Interviewer: The target is a DUF971 domain-containing protein from Chloroflexota: MTTDQKQTPLDIAIDLKQSEVRIKWQDGHTSVYALDFLRKNCPCALCEEERKKAEATPMYVMSPDLANALGELDPSRPAEKVGQYALQFFWTDGHRSGIYTYAYLRQLG

The starting design is an antibody Fv: VH: EVQLVQSGAEVKKPGSSVKVSCKASGYDITSYDIHWVRQAPGQSLEWIGYIDPLFGTTDYNQKFKNRATLTVDNPTNTAYMELSSLRSEDTAFYYCVNRHGLLFYWGQGTLVTVSS VL: DIQLTQSPSTLSASVGDRVTITCRASESISGKKLSYLTWFQQKPGKAPKLLMYAASNLGSGVPSRFSGSGSGTEFTLTISSLQPDDFATYYCQQHYSLPLSFGQGTKVEVK

Here is the predicted structure of the unmutated complex.
């Protein structure tokens, strides 16, 4: 047990003081994500397209909005679970369209 | 241009209910939270609650939890605040407030007067 | 719940004066990078208007004579040279935690 246990969270902690999210997985692994890292890796379609442009075109400069993302979560509502399969984060820049599946989060670290 | 347009002033009797509308234009209302805030004449501002129009998630100031109901109608791009069991101290300007991250954009306000 | 206390409650000033308004929070409203403190300007019969956000950033179209500073529990709004358009009531507001809360307001009026 295997892929499902590696992608099943037992505990999710959002630590605003340390600017990180920690996930303990059912397989015993613990992931620690800096908030800046999560913001830069937002899986929404717009953010994914901006990252693809940067990779495919070396002279491409990331949009000012994405490059200037502050990497802080809204302290009054930092995140919510989406069903039993994902997290949605509420960024201080107003970005909220990213749905981070647990599979994706485990892939990130 | 983002705009929030609220319904007109209302005069109500004690014990009745009022429902104030807030129509968004220039953006999809499901994009950001809608807060409701009131201001009694000559007084400071008081938060009533918010609604996340995409998921219907609400949170209320404890003072209003059993009297206020926040809803949205996504097809008409309109949010609603209903306040029941009105009293004279509920006389106030009621504002819908759209929150875009760190930025707050206010509707024009709706005066609700509660008098016998 | 976080209480905000503004001072002074009323301020009499003349055009050209430097005006300073303070807002104190009952507990910190700052994260690692940002302070969750907003300033609004309100004129009679009008809705509040965004003046400053994140303590020190000007809202759109706000003149540079306005500035904000502070972190943690203590914040200031400064008008470097008061203009006729600046006679109004100013509110601070926190959005660090729910319920959202507002200061009592500071009325800046003609001396």
């Amino acid at each position: 047990m295997t892929t499902d246990q590696k992608q099943t969270p037992l505990d999710i902690a959002i630590d605003l003081k340390q600017s990180e999210v920690r996930i303990k997985w059912q397989d015993g692994h613990t992931s620690v994500y800096a908030l800046d890292f999560l913001r830069k890796n937002c899986p929404c379609a717009l953010c994914e397209e901006e990252r693809k442009k940067a990779e495919a075109t070396p002279m491409y400069v990331m949009s000012p909005d994405l490059a200037n993302a502050l990497g802080e979560l809204d302290p009054s509502r930092p995140a919510e679970k989406v069903g039993q399969y994902a997290l949605q984060f509420f960024w201080t820049d107003g970005h909220r369209s990213g749905i981070y599946t647990y599979a994706y989060l485990r892939q990130l670290g | 241009e983002v705009q929030l347009v609220q319904s007109g002033a209302e005069v109500k009797k004690p014990g009745s209910s009022v429902k104030v509308s807030c129509k968004a234009s220039g953006y999809d209302i499901t994009s950001y939270d809608i807060h409701w805030v009131r201001q009694a004449p000559g007084q400071s501002l008081e938060w009533i609650g918010y609604i996340d129009p995409l998921f219907g998630t609400t949170d209320y100031n404890q003072k209003f939890k059993n009297r206020a109901t926040l809803t949205v109608d996504n097809p008409t791009n309109t949010a609603y605040m209903e306040l029941s069991s009105l009293r004279s101290e509920d006389t106030a300007f009621y504002y819908c407030v759209n929150r875009h991250g760190l930025l707050f954009y206010w509707g024009q306000g709706t005066l609700v007067t509660v008098s016998s | 719940d976080i209480q905000l206390t503004q001072s002074p409650s009323t301020l009499s000033a003349s055009v050209g004066d430097r005006v300073t308004i303070t807002c104190r929070a009952s507990e910190s409203i700052s994260g690692k990078k940002l302070s969750y403190l907003t300033w609004f300007q309100q004129k009679p019969g009008k809705a509040p208007k965004l003046l400053m956000y994140a303590a020190s950033n000007l809202g759109s179209g706000v003149p540079s004579r306005f500035s904000g500073s502070g972190s943690g529990t203590e914040f200031t709004l400064t008008i470097s040279s008061l203009q006729p358009d600046d006679f109004a009531t100013y509110y601070c507001q926190q959005h660090y935690s729910l319920p959202l809360s507002f200061g009592q307001g500071t009325k800046v009026e003609v001396k």

How does it sit?

Designer: Every structure and effect here is computed rather than measured, resting on a model's assessment of the predicted interface. Numbering is sequential along each chain; residues marked heavy or light are the antibody's, and the rest are the target's.

Heavy Asp33 and Asp52 form salt bridges with target Arg77 and Arg96, while heavy Tyr50 lies against target Arg77. The light chain's CDR-L1 covers target Leu70, Glu72 and Thr92, and CDR-L3 meets target Pro75 and Ser76. This is our first reference, the design to beat.

Interviewer: What does heavy R99Q do?

Designer: This CDR-H3 arginine pairs with Asp74 and hydrogen-bonds to Ser76. The mutant ties with the reference in silico. Glutamine only grazes Asp74, so arginine's bonds seem to bring little net benefit.

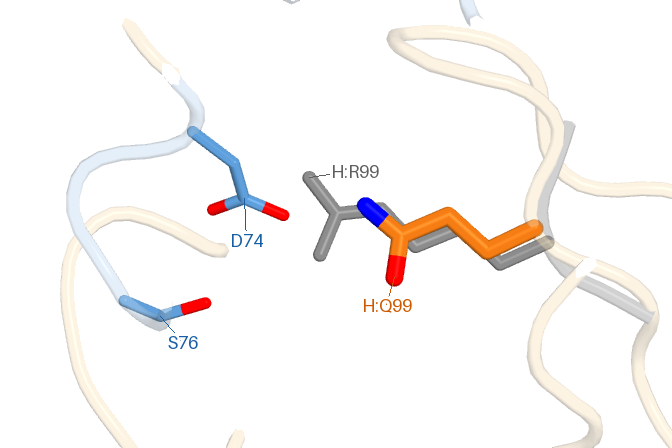
Heavy R99Q beside target Asp74 and Ser76, with the old side chain gray, the new orange and the target blue. These views use one predicted model apiece and draw its polar contacts as dashes; a bond that most other predictions lack is treated as absent in the text.

Interviewer: And heavy S31V/R99I/G101T with light L34D?

Designer: Besides that arginine, heavy Ser31 skims Arg96, heavy Gly101 skims Thr92 through Gly94, and light Leu34 nestles against Leu70, Glu72 and Thr92. The mutant greatly underperforms in silico, with no reliable placement. Aspartate may repel Glu72, but no mutation is isolated.

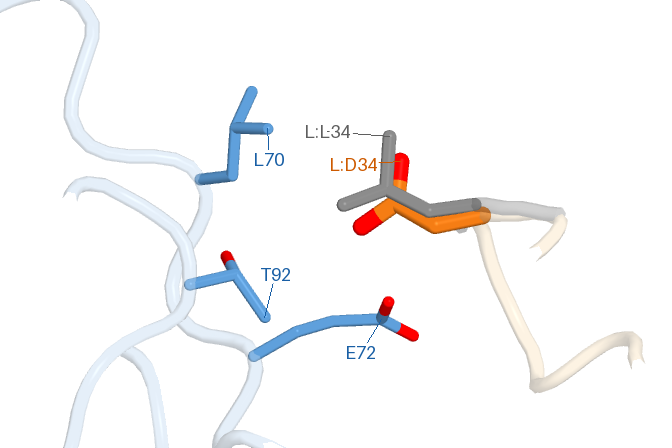
Light L34D, overlaid on the reference pose, with target Leu70, Glu72 and Thr92.

Interviewer: What about light Y36D?

Designer: The tyrosine hydrogen-bonds to Glu72 and rests on Pro75 and Thr92. Its replacement underperforms severely in silico, leaving the pose uncertain. Aspartate probably forfeits the ring's packing while setting one acid beside another.

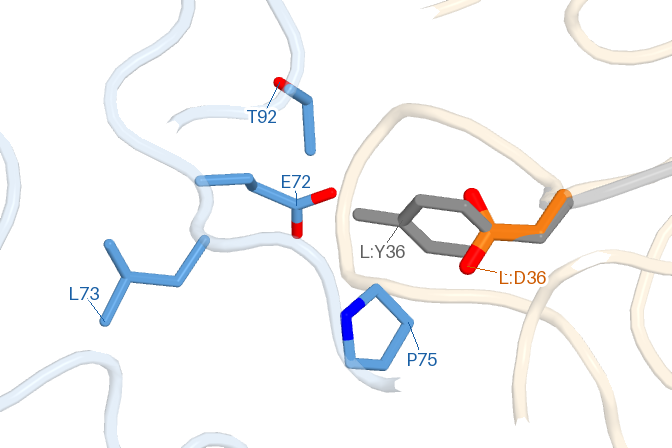
Light Y36D, overlaid on the reference pose, with target Glu72, Leu73, Pro75 and Thr92.

Interviewer: Heavy F55I/T57S with light Y96D/L98Y?

Designer: Heavy Phe55 leans on Gln88, heavy Thr57 brushes Arg77 and Glu80, light Tyr96 covers Pro75, and light Leu98 meets Ser76. In silico, this mutant underperforms by a wide margin. No dependable complex emerges; losing the ring against Pro75 is one possible cause.

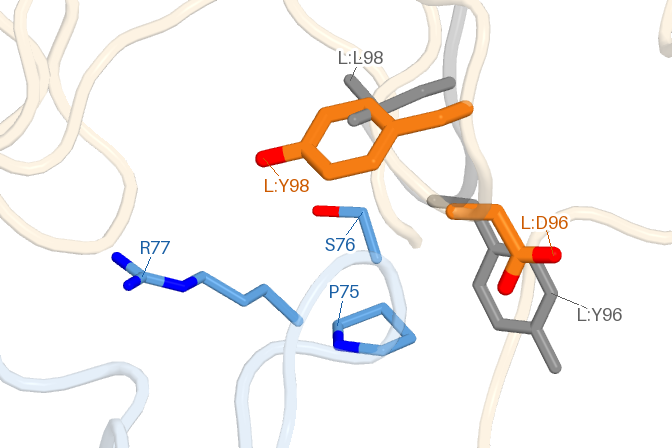
Light Y96D/L98Y with target Pro75, Ser76 and Arg77.

Interviewer: How does heavy S31N fare?

Designer: This CDR-H1 serine just reaches Arg96. The mutant matches the reference in silico. Asparagine makes equally little contact, suggesting a peripheral position.

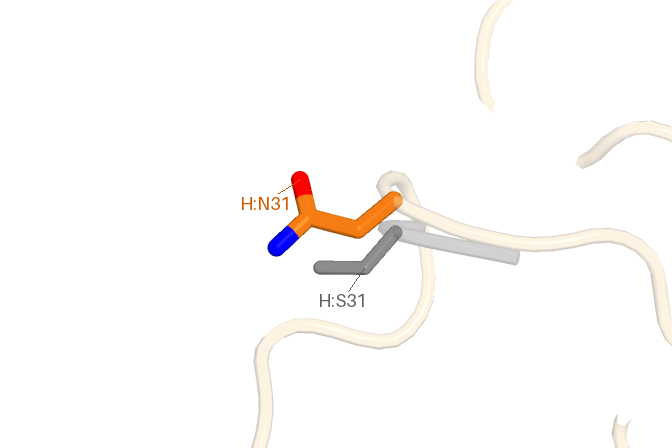
Heavy S31N, with no target residue close enough to draw.

Interviewer: Heavy Y32R/G101K with light G31V/L98F?

Designer: Heavy Tyr32 skirts Gly94 and Arg96, heavy Gly101 borders Thr92, light Gly31 grazes Glu72, and light Leu98 contacts Ser76. The combination underperforms heavily in silico. Its placement is unresolved, so crowding by larger side chains is only a guess.

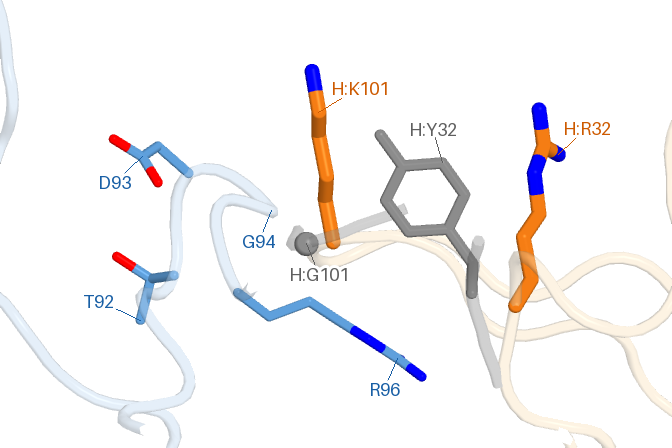
Heavy Y32R/G101K with target Thr92, Asp93, Gly94 and Arg96.

Interviewer: And light G31R alone?

Designer: That CDR-L1 glycine hardly contacts Glu72. The mutant underperforms in silico. Arginine gains a salt bridge to Glu72 and a bond to Leu16's backbone, and light Lys32 bonds to Ser19. However, light Lys33 and light Leu34 lose their backbone bonds to Glu72, and the former its bond to Leu70. The new contacts apparently unseat the loop.

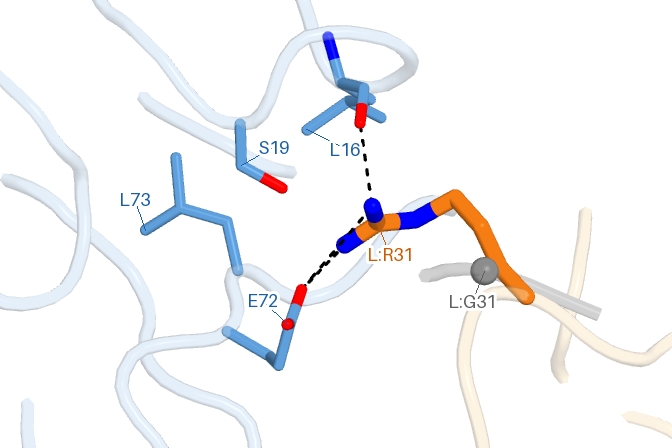
Light G31R with target Leu16, Ser19, Glu72 and Leu73.

Interviewer: Heavy Y50W/F55Y with light G31K/K33Q?

Designer: The heavy-chain rings touch Arg77 and Gln88, respectively. Light Gly31 borders Glu72, while light Lys33 bonds with Asp36, Leu70 and Glu72. This set greatly underperforms in silico. Without a trustworthy pose, contacts cannot explain why.

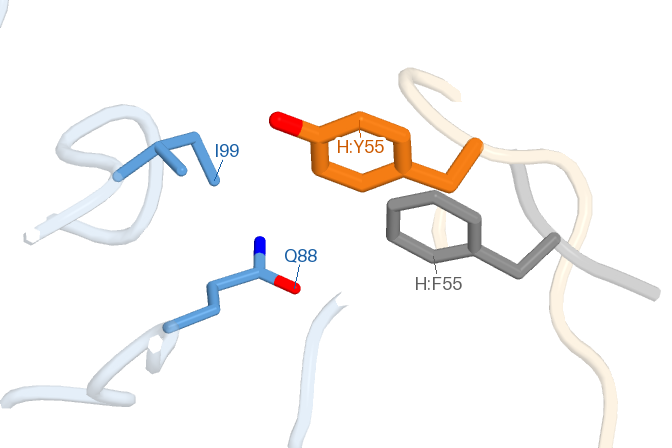
Heavy F55Y with target Gln88 and Ile99.

Interviewer: What about heavy R99K?

Designer: Again this replaces the arginine contacting Asp74 and Ser76. The mutant outperforms in silico and becomes the reference. Lysine keeps only the Asp74 salt bridge. Since glutamine tied with arginine, charge alone is no explanation; lysine's slimmer tip may supply it with a better fit.

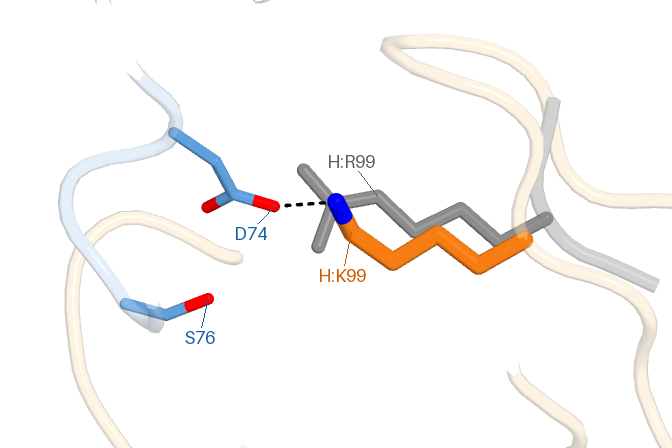
Heavy R99K with target Asp74 and Ser76.

Interviewer: And heavy L102F?

Designer: This CDR-H3 leucine sits against Thr92. In silico, the mutant underperforms sharply. Phenylalanine still meets Thr92, while light Leu34 loses its backbone bond to Glu72. The ring may be too bulky, but the contacts don't explain so large a drop.

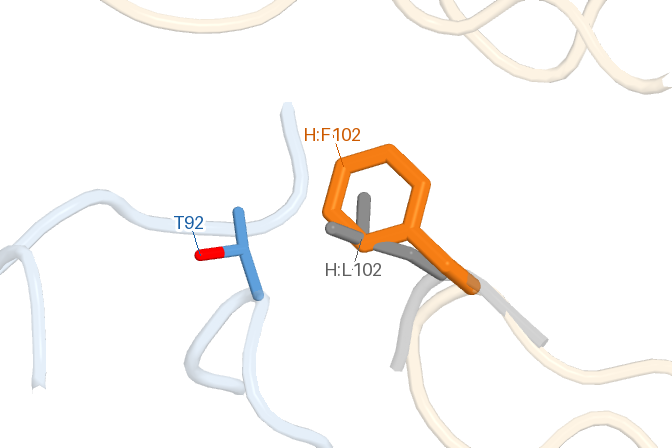
Heavy L102F with target Thr92.

Interviewer: Heavy Y32P?

Designer: The tyrosine lightly touches Gly94 and Arg96. The result is essentially unchanged in silico. Proline still skims Arg96, so the aromatic ring appears dispensable.

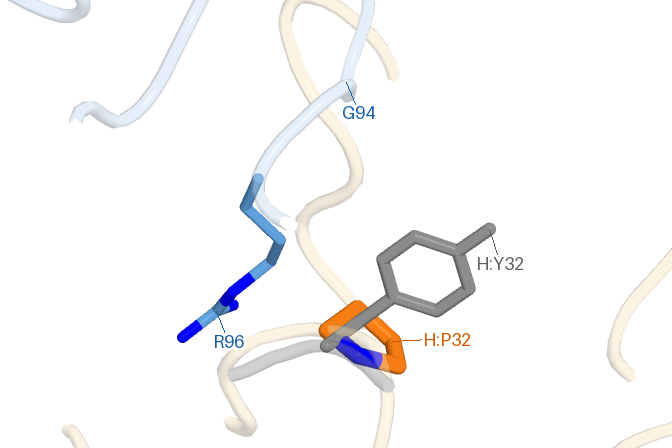
Heavy Y32P with target Gly94 and Arg96.

Interviewer: What about its neighbor, heavy D33T?

Designer: The aspartate pairs with both Arg77 and Arg96. Threonine underperforms in silico. It scarcely reaches either, and a new backbone bond from heavy Thr30 to Arg96 apparently cannot replace the lost charge pairing.

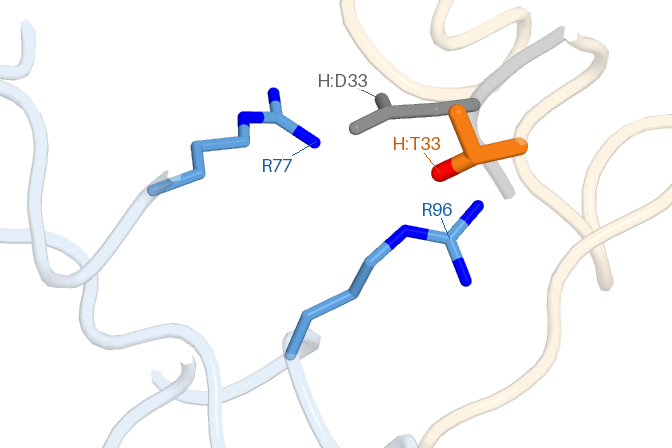
Heavy D33T with target Arg77 and Arg96.

Interviewer: And light L34H?

Designer: The leucine contacts Leu70, Glu72 and Thr92. This mutant draws level in silico, so the reference stays. Histidine loses the packing and backbone bond with Glu72, but still covers Leu70 and Thr92, which may suffice.

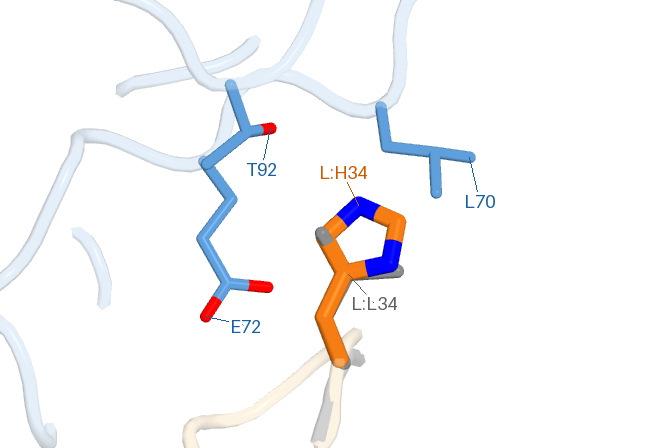
Light L34H with target Leu70, Glu72 and Thr92.

Interviewer: Light L100Y?

Designer: This CDR-L3 leucine has no consistent contact with the target. The mutant outperforms in silico, so the mutation joins heavy R99K in the reference. Tyrosine presses against Ser76 and hydrogen-bonds to it, while light Leu98 loses its packing there. Longer reach and a hydroxyl probably account for the gain.

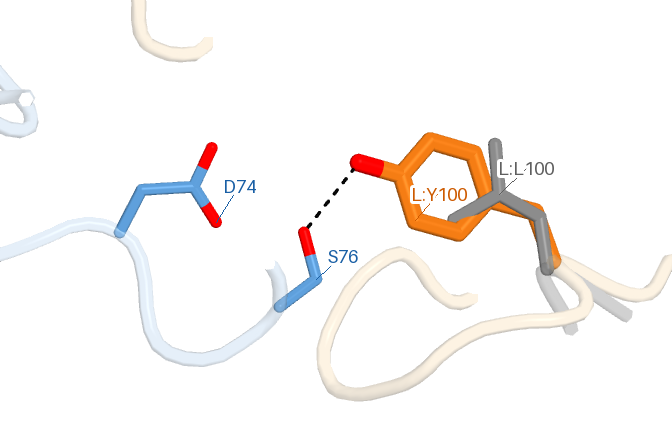
Light L100Y with target Asp74 and Ser76.

Interviewer: Heavy G101F with light K33E/Y96W/Y100L?

Designer: Heavy Gly101 skirts Trp91 through Gly94, light Lys33 holds Leu70 and Glu72, and both light-chain tyrosines bond to Ser76. The mutant underperforms drastically in silico and has no convincing pose. It undoes the previous gain and puts an acid near Glu72; either could contribute.

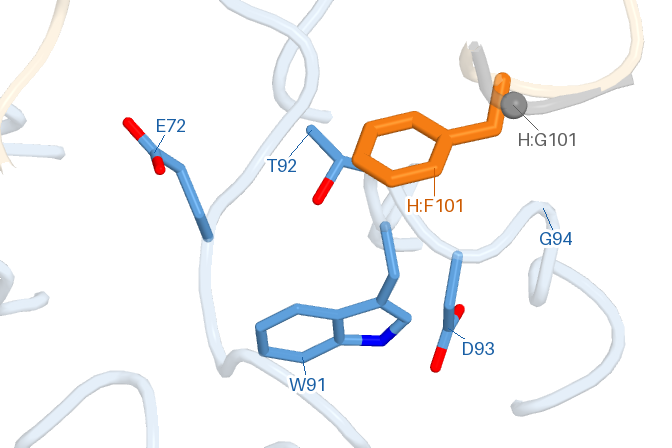
Heavy G101F, overlaid on the reference pose, with target Glu72 and Trp91 through Gly94.

Interviewer: Heavy F55R/K99R with light L34G/N57K?

Designer: Heavy Phe55 now only brushes Val82 and Gln88, and heavy Lys99 pairs with Asp74. Light Leu34 covers Leu70, Glu72 and Thr92, while light Asn57 makes no lasting contact. In silico, the mutant greatly underperforms, its placement unclear. Reverting the lysine and removing leucine's packing are plausible causes.

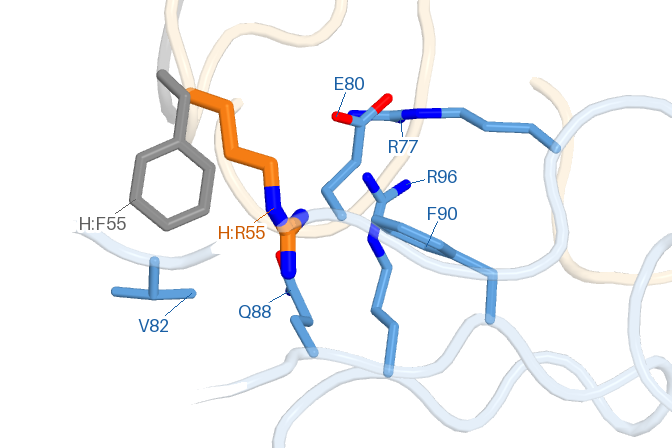
Heavy F55R, overlaid on the reference pose, with target residues including Arg77, Glu80, Val82 and Gln88.

Interviewer: Heavy Y32R/D52N/G101Y with light Y36F?

Designer: Heavy Tyr32 now rests on Arg96, heavy Asp52 pairs with Arg77 and Arg96, heavy Gly101 borders Thr92, and light Tyr36 bonds to Glu72. This mutant underperforms in silico. Heavy Asn52 hydrogen-bonds to Glu80, Gln88 and Arg96, and heavy Tyr101 covers Thr92 through Gly94. But the aspartate's salt bridges vanish, as do heavy Leu102's packing and several CDR-L1 hydrogen bonds. Those losses seem to outweigh the gains.

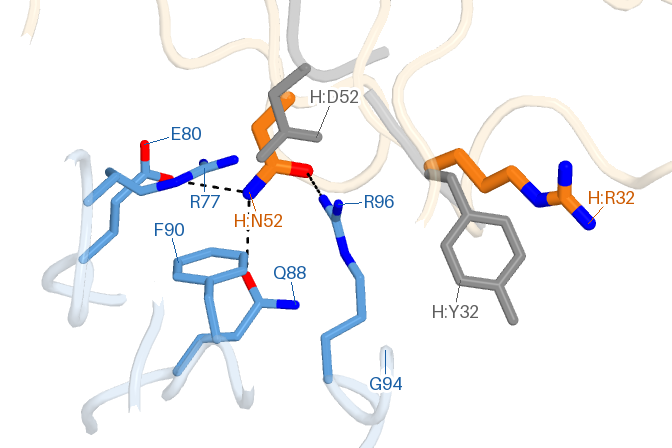
Heavy Y32R/D52N with target residues including Arg77, Glu80, Gln88 and Arg96.

Interviewer: Heavy F55K with light G31L/K33Y/L34H?

Designer: Heavy Phe55 brushes Val82 and Gln88, and light Gly31 grazes Glu72. Light Lys33 and light Leu34 hold Leu70 and Glu72, the leucine also touching Thr92. The mutant outperforms in silico and becomes the reference.

Heavy Lys55 pairs with Glu80 and bonds to Gln88, despite nearby Arg77. Light Leu31 fits against Leu16, Lys17, Glu72 and Pro75. Light Tyr33 bonds to Asp36 and light His34 to Thr92, both keeping their backbone bonds to Glu72, while light Lys32 gains a salt bridge to Asp36. Adding contacts without unseating the loop probably helps, though no single mutation can take credit.

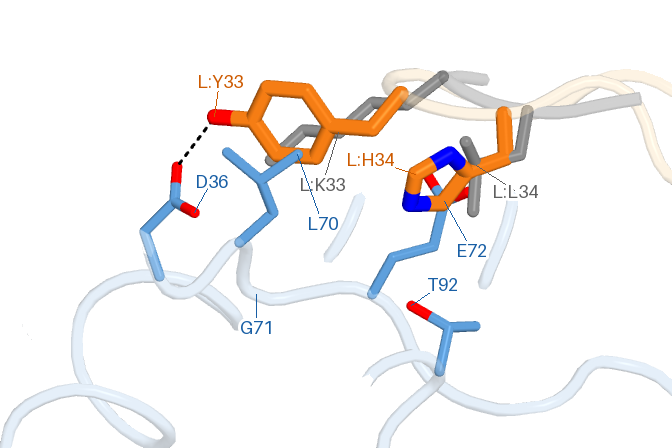
Light K33Y/L34H with target Asp36, Leu70, Gly71, Glu72 and Thr92.

Interviewer: Which design is best overall?

Designer: That one, which far outperforms the start in silico and has a confidently predicted interface. It carries heavy F55K/R99K and light G31L/K33Y/L34H/L100Y: VH: EVQLVQSGAEVKKPGSSVKVSCKASGYDITSYDIHWVRQAPGQSLEWIGYIDPLKGTTDYNQKFKNRATLTVDNPTNTAYMELSSLRSEDTAFYYCVNKHGLLFYWGQGTLVTVSS VL: DIQLTQSPSTLSASVGDRVTITCRASESISLKYHSYLTWFQQKPGKAPKLLMYAASNLGSGVPSRFSGSGSGTEFTLTISSLQPDDFATYYCQQHYSLPYSFGQGTKVEVK

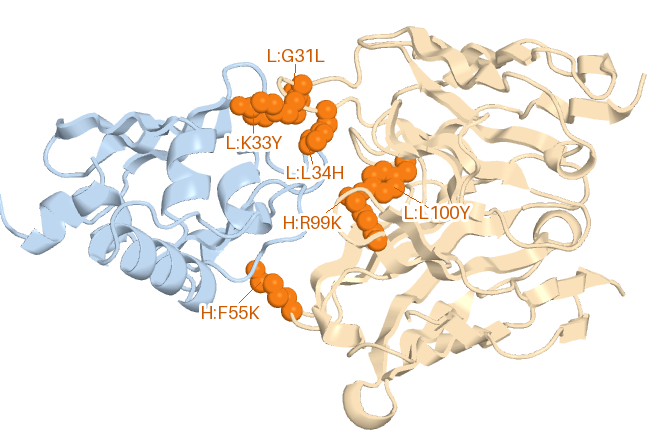
The final complex, with the target pale blue, the antibody pale orange and side chains changed from the start as orange spheres.

Interviewer: So what does this target want?

Designer: The predictions favor acids at heavy 33 and 52 facing Arg77 and Arg96, lysine at heavy 99 for Asp74, and leucine at heavy 102 against Thr92. They favor tyrosine at light 36 for Glu72 and Pro75, and at light 100 for Ser76. Heavy Tyr50 and light Tyr96 also provide packing, though neither is changed alone. Heavy Lys55 and light Leu31, Tyr33 and His34 are supported only as a group.

They disfavor aspartate at light 36, phenylalanine at heavy 102, arginine at light 31 and losing the charge at heavy 33. New contacts appear most useful when the salt bridges to Arg77 and CDR-L1's fit around Glu72 survive.